User: The target is a DUF1450 domain-containing protein from Eubacteriales.

Target sequence: MSKSIRVCPFCSNVDIDKLKRIIGEENVNTGCVSACRKDKTQFFGRINGSYVMTKTEEEFFDECK

Starting antibody Fv, with heavy (HC) and light (LC) chains each numbered sequentially: VH: EVKLQESGGGLVQPGGSMKLSCVASGFTSDDYVMSWVRQSPEKGLEWVAEIGPKLDGSATHYAESVKGKFIISRDDSKSRLYLQMNSLRAEDTGIYYCVLVDLENPVKFYWGQGTSVTVSS VL: DIQLTQSPAFMAASPGEKVTITCSVSSSINKNRLHWYQQKSETSPKPWIYGASKLASGVPVRFSGSGSGTSYSLTISSMEAEDAATYYCQQHSAGSSTFGGGTKLEIK

Predicted structure:
């Protein structure tokens, strides 16, 4: 079952093109996730509307699968 | 076509104040980031201040060199960005650019033509 | 604090010559956060390459960008007179952004 993912191209530390290849372009939305004040060394977004933040990009991708 | 136009620059004495403004038009995104970047021969390009998306509460951020002296603000009803500059010093001299960041993938940056600020006695 | 170091600070190239300009980043960043600008005298910087490798609209295909982590480059496959300019790299994140010191490129 695919998840709906939102990541910010400005503040989220996620490689969005790679994310789209992993989970499908139709499952990724870009825009603000209300996280501009967060630590930019971490990886974050909204997965089915819920805020998720991980220490590594691989962990974030695993959460999106 | 996105257009940005700065105004308000000029000559000001050390210790003085100045307010820059920027008018933005031609973009279709409902939410965006706006910032000020300055340029001088001695320091090159230097990010100064930024005001974030409305969805993030229009959060403001400042370079350490201007924190406590400059105030960035935005009037979305008039598509205007402002930079109130106080306690100006010679080191604040430069060309100030208004920059709009459109939250697309990839991120798109739009720059104005700049307005000149000279802090001199 | 992320610092960007461009190399070389200055170079000249003959028409047709391959040009490579580098940008070193003090700590690893996602390549989506690395951008290049072209600036000619008396004008504002123009976005040139987004996300390390994606050419901005209207940029000639002789330009390319590459890199990841701490090392990025801008390459001109065959120098043309109109390419003479200063090139800057930039990293950005919400609430923080830094620029490289620039590489001034002249035509011989």
């Amino acid at each position: 079952m695919s998840k709906s993912i939102r990541v910010c191209p400005f503040c989220s530390n996620v490689d969005i093109d790679k994310l789209k290849r992993i989970i499908g372009e139709e499952n990724v939305n870009t825009g603000c996730v209300s996280a501009c004040r967060k630590d930019k060394t971490q990886f974050f977004g909204r997965i089915n509307g819920s805020y998720v933040m991980t220490k590594t990009e691989e962990e974030f991708f695993d959460e999106c699968k | 076509e996105v257009k940005l136009q700065e105004s308000g620059g000029g000559l000001v004495q050390p210790g003085g104040s100045m307010k820059l403004s920027c008018v933005a038009s031609g973009f279709t995104s409902d939410d965006y980031v706006m910032s000020w970047v300055r340029q001088s021969p001695e320091k090159g390009l230097e990010w100064v201040a930024e005001i974030g998306p409305k969805l993030d509460g229009s959060a403001t951020h400042y370079a350490e060199s201007v924190k406590g002296k400059f105030i960035i603000s935005r009037d979305d009803s008039k598509s205007r960005l402002y930079l109130q500059m106080n306690s100006l010093r010679a080191e604040d001299t430069g060309i100030y650019y208004c920059v709009l960041v459109d939250l697309e993938n990839p991120v798109k940056f739009y720059w104005g033509q700049g307005t000149s600020v000279t802090v001199s006695s | 604090d992320i610092q960007l170091t461009q190399s070389p600070a200055f170079m000249a190239a003959s028409p047709g010559e391959k040009v490579t300009i580098t940008c070193s980043v003090s700590s690893s960043i996602n390549k989506n956060r690395l951008h290049w600008y072209q600036q000619k005298s008396e004008t504002s910087p123009k976005p040139w390459i987004y996300g390390a490798s994606k050419l901005a609209s209207g940029v000639p295909v002789r330009f390319s960008g590459s890199g990841s982590g701490t090392s990025y480059s801008l390459t001109i496959s065959s120098m043309e007179a109109e390419d003479a300019a200063t090139y800057y790299c930039q990293q950005h994140s919400a609430g923080s952004s830094t620029f490289g010191g620039g590489t001034k490129l002249e035509i011989k």

Expert: All structures and changes in binding here are computed predictions, with no measurement to confirm them.

User: What does HC E104Y/LC R33Y do?

Expert: HC Glu104 grazes target Pro9, and LC Arg33 hydrogen-bonds to target Asn13. The pair is predicted to be harmless, and the start remains the template. HC Tyr104 reaches target Arg6, Gly31 and Cys32, while LC Tyr33 lies against target Pro9 and Phe10. Contacts lost elsewhere may offset these gains.

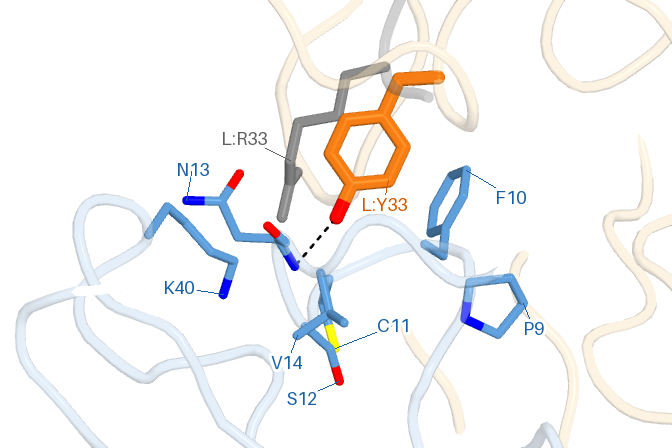
LC R33Y by target Pro9 through Val14, with the old side chain gray, the new orange and the target blue. Dashes in these pictures mark polar contacts in a single prediction; the description keeps to bonds found in a majority of the models.

User: And HC P53N/V101I?

Expert: HC Pro53, in CDR-H2, rests on target Cys32 and Cys36; HC Val101, in CDR-H3, touches target Phe10. Predicted affinity falls. No reliable pose emerges, so contacts cannot explain why.

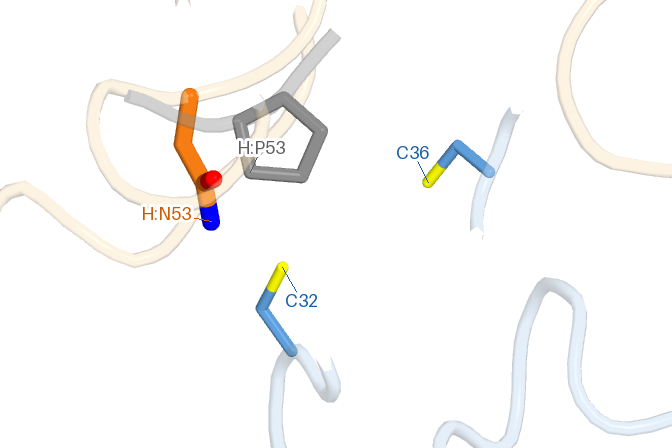
HC P53N with target Cys32 and Cys36.

User: What about HC N105D/LC R33Y?

Expert: HC Asn105 touches target Ile16 and hydrogen-bonds to target Asp17; LC Arg33 bonds to target Asn13. This candidate is predicted to be helpful and becomes the template. HC Asp105 forms a salt bridge with target Lys20, despite the like charge of nearby target Asp17. LC Tyr33 covers target Pro9, Phe10 and Cys11 and hydrogen-bonds to that loop's backbone. A ring with a hydroxyl plausibly suits this mixed surface, though the same swap brought no predicted gain alongside HC E104Y.

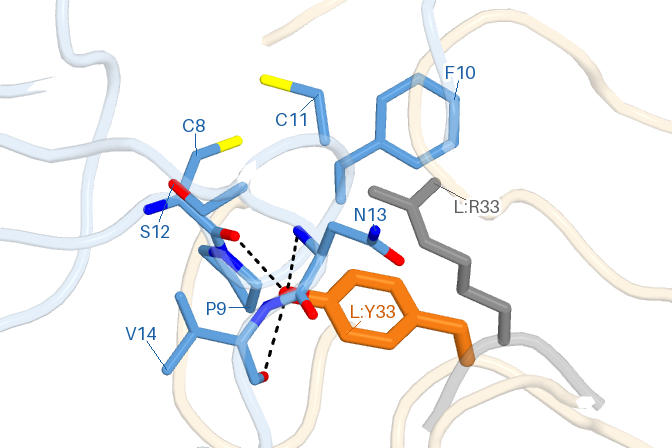
LC R33Y with target Cys8 through Val14.

User: How does HC D105Y/LC A94Q fare?

Expert: HC Asp105 pairs with target Lys20, and LC Ala94, in CDR-L3, touches target Phe44 in this pose. Predicted affinity holds steady, so the template stays. HC Tyr105 lies against target Ile16 and Thr30 and hydrogen-bonds to target Asp17, perhaps compensating for the salt bridge. LC Gln94 only skims the target.

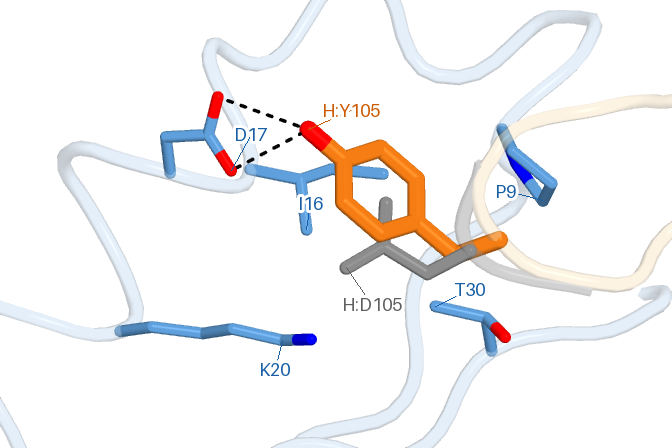
HC D105Y near target Ile16, Asp17, Lys20 and Thr30.

User: What happens with LC Y33H/A94L?

Expert: LC Tyr33 spans target Cys8 to Val14, and LC Ala94 meets target Phe44. These swaps are predicted to be harmful. LC Leu94 reaches target Phe10, Cys11 and Cys36, but LC His33 makes only a hydrogen bond to the backbone of target Pro9. The smaller ring probably covers too little of the loop.

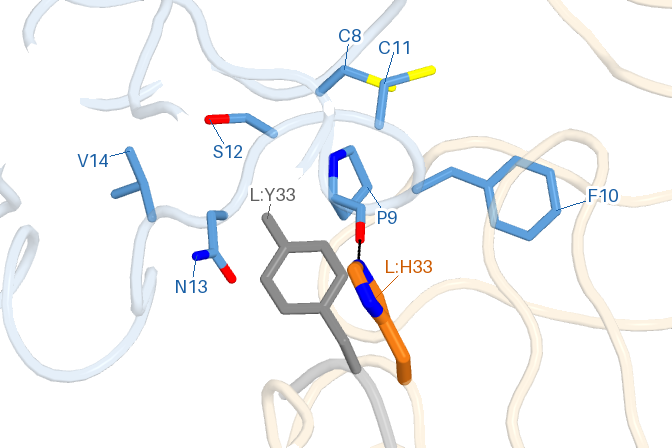
LC Y33H with target Cys8 through Val14.

User: And HC D105E/LC S27K?

Expert: HC Asp105 bridges to target Lys20, while LC Ser27 brushes target Lys40. Predicted affinity falls. HC Glu105 loses the bridge and merely grazes target Thr30, and LC Lys27 finds no lasting partner. Keeping the charge is apparently insufficient when the reach changes, though either swap could be responsible.

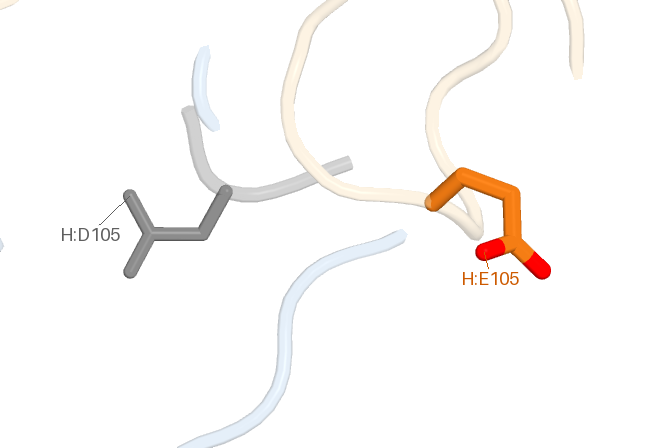
HC D105E, with the old binder overlaid on the new pose and no target residue close enough to draw.

User: What does LC N32R/A94K do?

Expert: LC Asn32 hydrogen-bonds to target Asp17 and the backbone of target Ile16; LC Ala94 touches target Phe44. The combination is predicted to be harmful. LC Arg32 gains a salt bridge with target Asp17, and LC Lys94's backbone bonds to target Asn13. However, LC Asn30 and Tyr33 each lose a bond to the target backbone, suggesting that the long side chains unsettle CDR-L1.

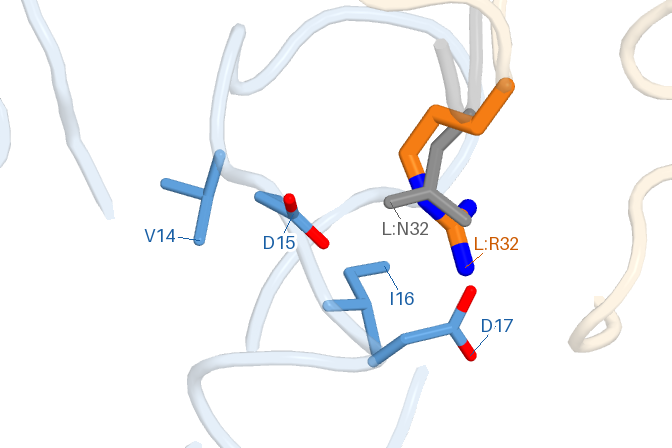
LC N32R with target Val14 through Asp17.

User: How about HC D31G/LC S93G?

Expert: HC Asp31 pairs with target Arg6 and bonds to the backbone of target Cys32; LC Ser93 skims target Asn13. Removing both side chains is predicted to be harmless, and the template is unchanged. Neither glycine keeps a stable contact, so the salt bridge seems dispensable, or small gains elsewhere compensate.

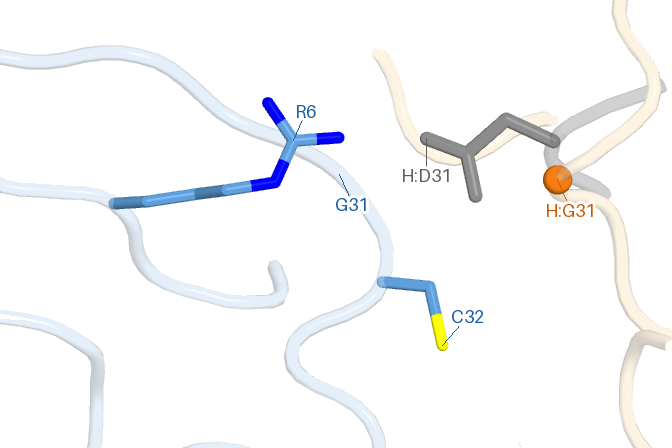
HC D31G with target Arg6, Gly31 and Cys32.

User: What about HC V33R/HC L103Y/LC S93F?

Expert: HC Val33 touches target Phe10, HC Leu103 covers target Cys8, Pro9, Gly31 and Cys32, and LC Ser93 grazes target Asn13. Predicted affinity rises, making this the template. HC Arg33 stays on target Phe10, HC Tyr103 extends onto it while retaining a backbone bond to target Thr30, and LC Phe93 meets target Phe10, Cys11, Asn13 and Lys40. Larger side chains probably bury the target's hydrophobic loop more fully, though no swap can be credited alone.

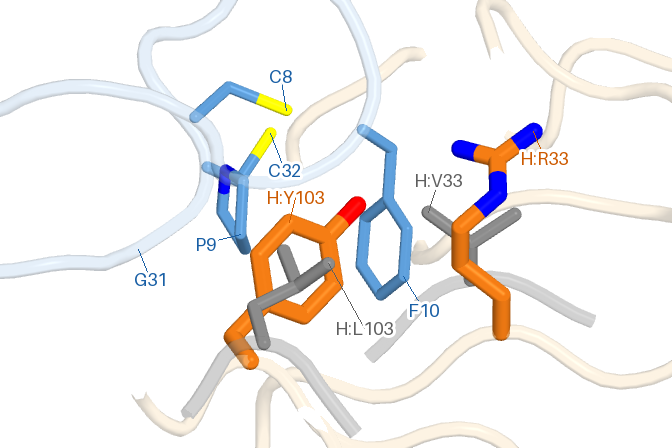
HC L103Y and V33R with target Cys8, Pro9, Phe10, Gly31 and Cys32.

User: And HC R33W/LC A94N?

Expert: HC Arg33 lies against target Phe10, and LC Ala94 bonds to it backbone to backbone. Predicted affinity falls sharply. Yet HC Trp33 touches target Phe10 and Cys36, and LC Asn94 adds hydrogen bonds to target Arg37. The contacts leave the loss unexplained.

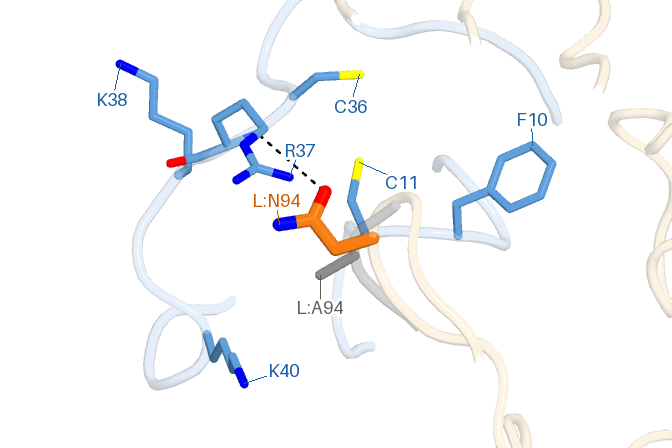
LC A94N near target Phe10, Cys11, Cys36 and Arg37.

User: How does HC A59P/Y103T do?

Expert: HC Ala59 has no persistent contact, whereas HC Tyr103 covers target Pro9, Phe10, Gly31 and Cys32. This is predicted to be very harmful, and the pose is uncertain. Threonine may be too small to span both target loops, or proline may distort CDR-H2.

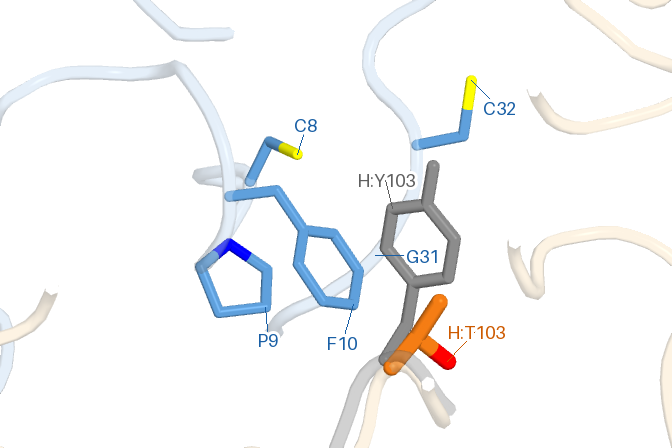
HC Y103T with target Cys8, Pro9, Phe10, Gly31 and Cys32.

User: What happens with HC D31M/V107T?

Expert: HC Asp31 pairs with target Arg6, and HC Val107 sits against target Pro9 and Phe10. Predicted affinity falls steeply, with no trustworthy pose. Since an earlier candidate tolerates losing HC Asp31, suspicion leans toward threonine's hydroxyl facing a nonpolar patch, though methionine could also be at fault.

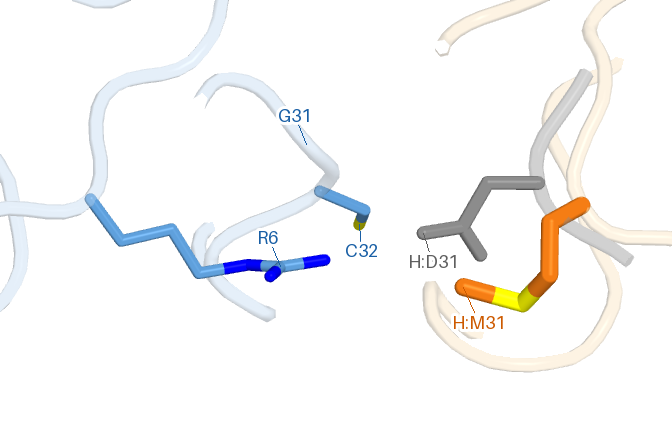
HC D31M overlaid on the template's pose, with target Arg6, Gly31 and Cys32.

User: And HC V101L/D102N?

Expert: HC Val101 contacts target Phe10, which HC Asp102 only brushes. The pair is predicted to be helpful and is carried forward. Both new residues keep those roles, while HC Phe109 gains contact with target Phe10 and LC Phe93 loses it. A snugger leucine or the removal of a charge near the ring might explain the gain.

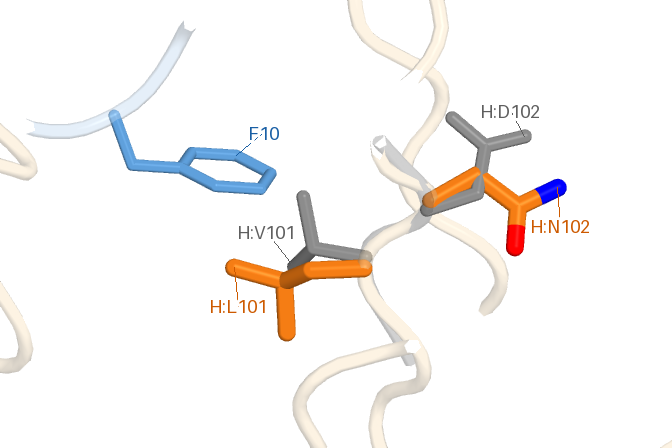
HC V101L and D102N with target Phe10.

User: What does LC N30T/A94I do?

Expert: LC Asn30 now grazes target Asn13; LC Ala94 touches target Lys38 and bonds to the backbone of target Phe10. Predicted affinity rises, and both swaps join the template. LC Thr30 settles against target Asn13, while LC Ile94 keeps the backbone bond and nestles against target Phe10, Cys11 and Cys36. LC Lys31 also pairs with target Asp17. Closer packing and this salt bridge may both contribute.

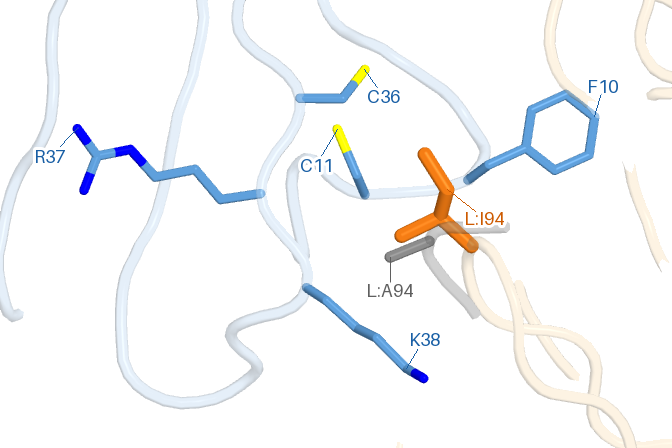
LC A94I near target Phe10, Cys11, Cys36 and Lys38.

User: How about HC L55E/V107I?

Expert: HC Leu55 rests on target Cys32, and HC Val107 on target Pro9 and Phe10. The candidate is predicted to be harmful. Both replacements touch the same partners, so contacts offer no explanation; a charge beside the cysteine or crowding by isoleucine is possible.

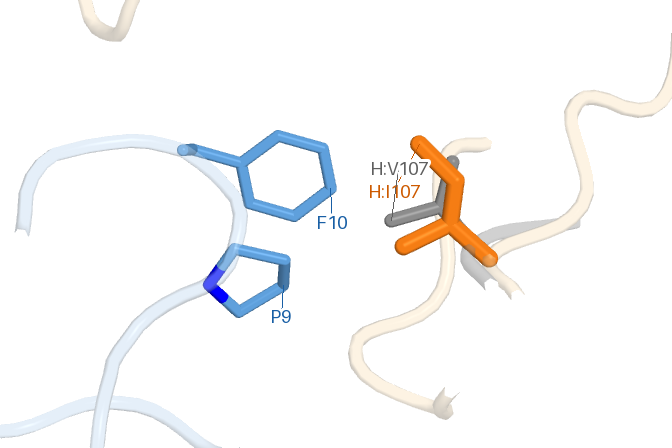
HC V107I with target Pro9 and Phe10.

User: And HC P53S/D56G/V107I?

Expert: HC Pro53 now lacks a stable contact, HC Asp56 meets target Cys32 and Cys36, and HC Val107 meets target Pro9 and Phe10. Predicted affinity falls. HC Ser53 and Gly56 only skim target Cys32, while HC Ile107 keeps valine's partners. CDR-H2 may become looser, although isoleucine is common to this loss and the previous one.

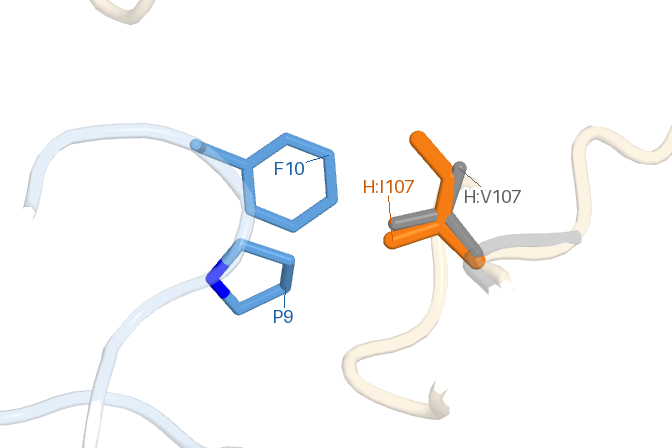
HC V107I beside target Pro9 and Phe10.

User: What about HC L55P/HC N102F/LC Y33F?

Expert: HC Leu55 touches target Cys32, HC Asn102 brushes target Phe10, and LC Tyr33 contacts that ring while hydrogen-bonding to target Asn13. Together they are predicted to be harmful. HC Pro55 trades its packing for a backbone bond to target Ser34, and HC Phe102 gains nothing. LC Phe33 still packs but loses the hydrogen bonds, suggesting that the hydroxyl matters.

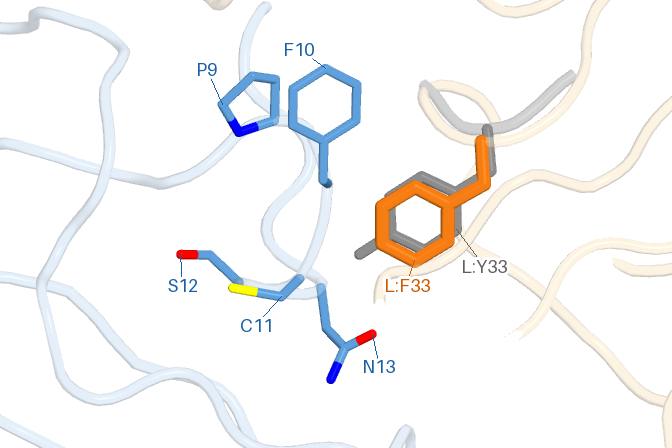
LC Y33F with target Pro9 through Asn13.

User: How does HC L55P/HC D56E/LC I94A fare?

Expert: HC Leu55 touches target Cys32, HC Asp56 target Cys32 and Cys36, and LC Ile94 target Phe10, Cys11 and Cys36. Predicted affinity is essentially unchanged, so the template stays. HC Pro55 remains on target Cys32, and LC Ala94 keeps only target Phe10. HC Glu56 adds target Ser34 and a bond to the backbone of target Cys36, possibly offsetting the lost packing.

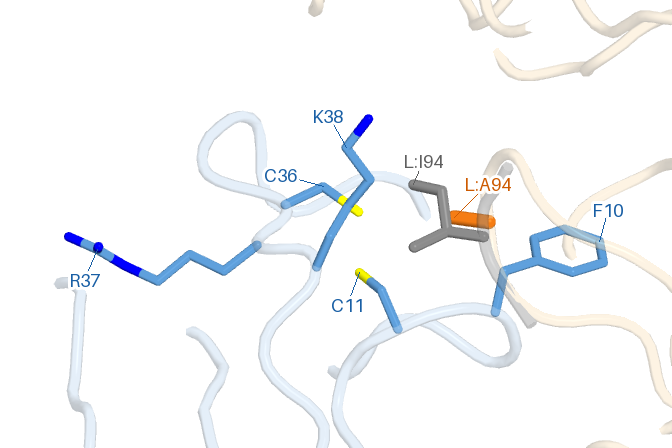
LC I94A near target Phe10, Cys11 and Cys36.

User: Which design is best overall?

Expert: The template reached with LC N30T/A94I, whose predicted affinity is far above the start's, with a confidently modelled interface. It carries HC V33R/V101L/D102N/L103Y/N105D and LC N30T/R33Y/S93F/A94I.

Its sequence: VH: EVKLQESGGGLVQPGGSMKLSCVASGFTSDDYRMSWVRQSPEKGLEWVAEIGPKLDGSATHYAESVKGKFIISRDDSKSRLYLQMNSLRAEDTGIYYCVLLNYEDPVKFYWGQGTSVTVSS VL: DIQLTQSPAFMAASPGEKVTITCSVSSSITKNYLHWYQQKSETSPKPWIYGASKLASGVPVRFSGSGSGTSYSLTISSMEAEDAATYYCQQHFIGSSTFGGGTKLEIK

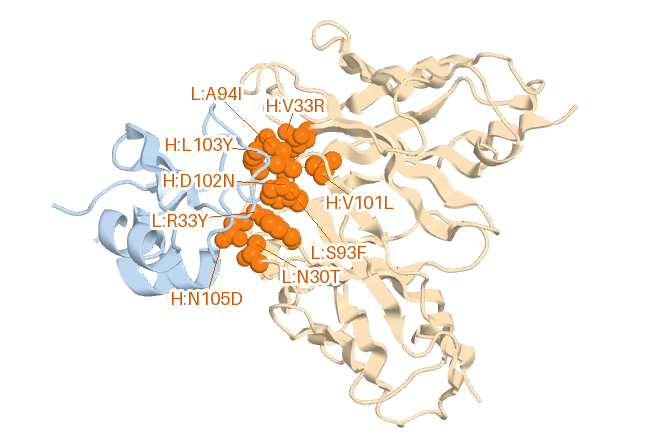
The final complex, with the target pale blue, the binder pale orange and changed side chains as orange spheres.

User: What does this target want from a binder?

Expert: The predictions favor enclosing target Pro9 and Phe10 in mostly hydrophobic and aromatic side chains: HC Leu101, Tyr103, Val107 and Phe109, and LC Tyr33, His92 and Ile94, joined by HC Arg33. HC Tyr103 also spans to target Cys32, where HC Leu55 and Asp56 pack, and LC Tyr33 supplies hydrogen bonds to target Asn13. At the rim, LC Phe93 lies along target Lys38 to Lys40, LC Lys31 and Lys54 pair with target Asp17, and HC Asp105 pairs with target Lys20, though tyrosine there seems tolerable.

The predictions disfavor replacing either tyrosine with the smaller residues tried, changing HC Val107 or Pro53, and placing tryptophan at HC 33, glutamate at HC 105 or arginine at LC 32. Because every swap comes with others, these remain inferences, and extra contacts alone do not guarantee higher predicted affinity.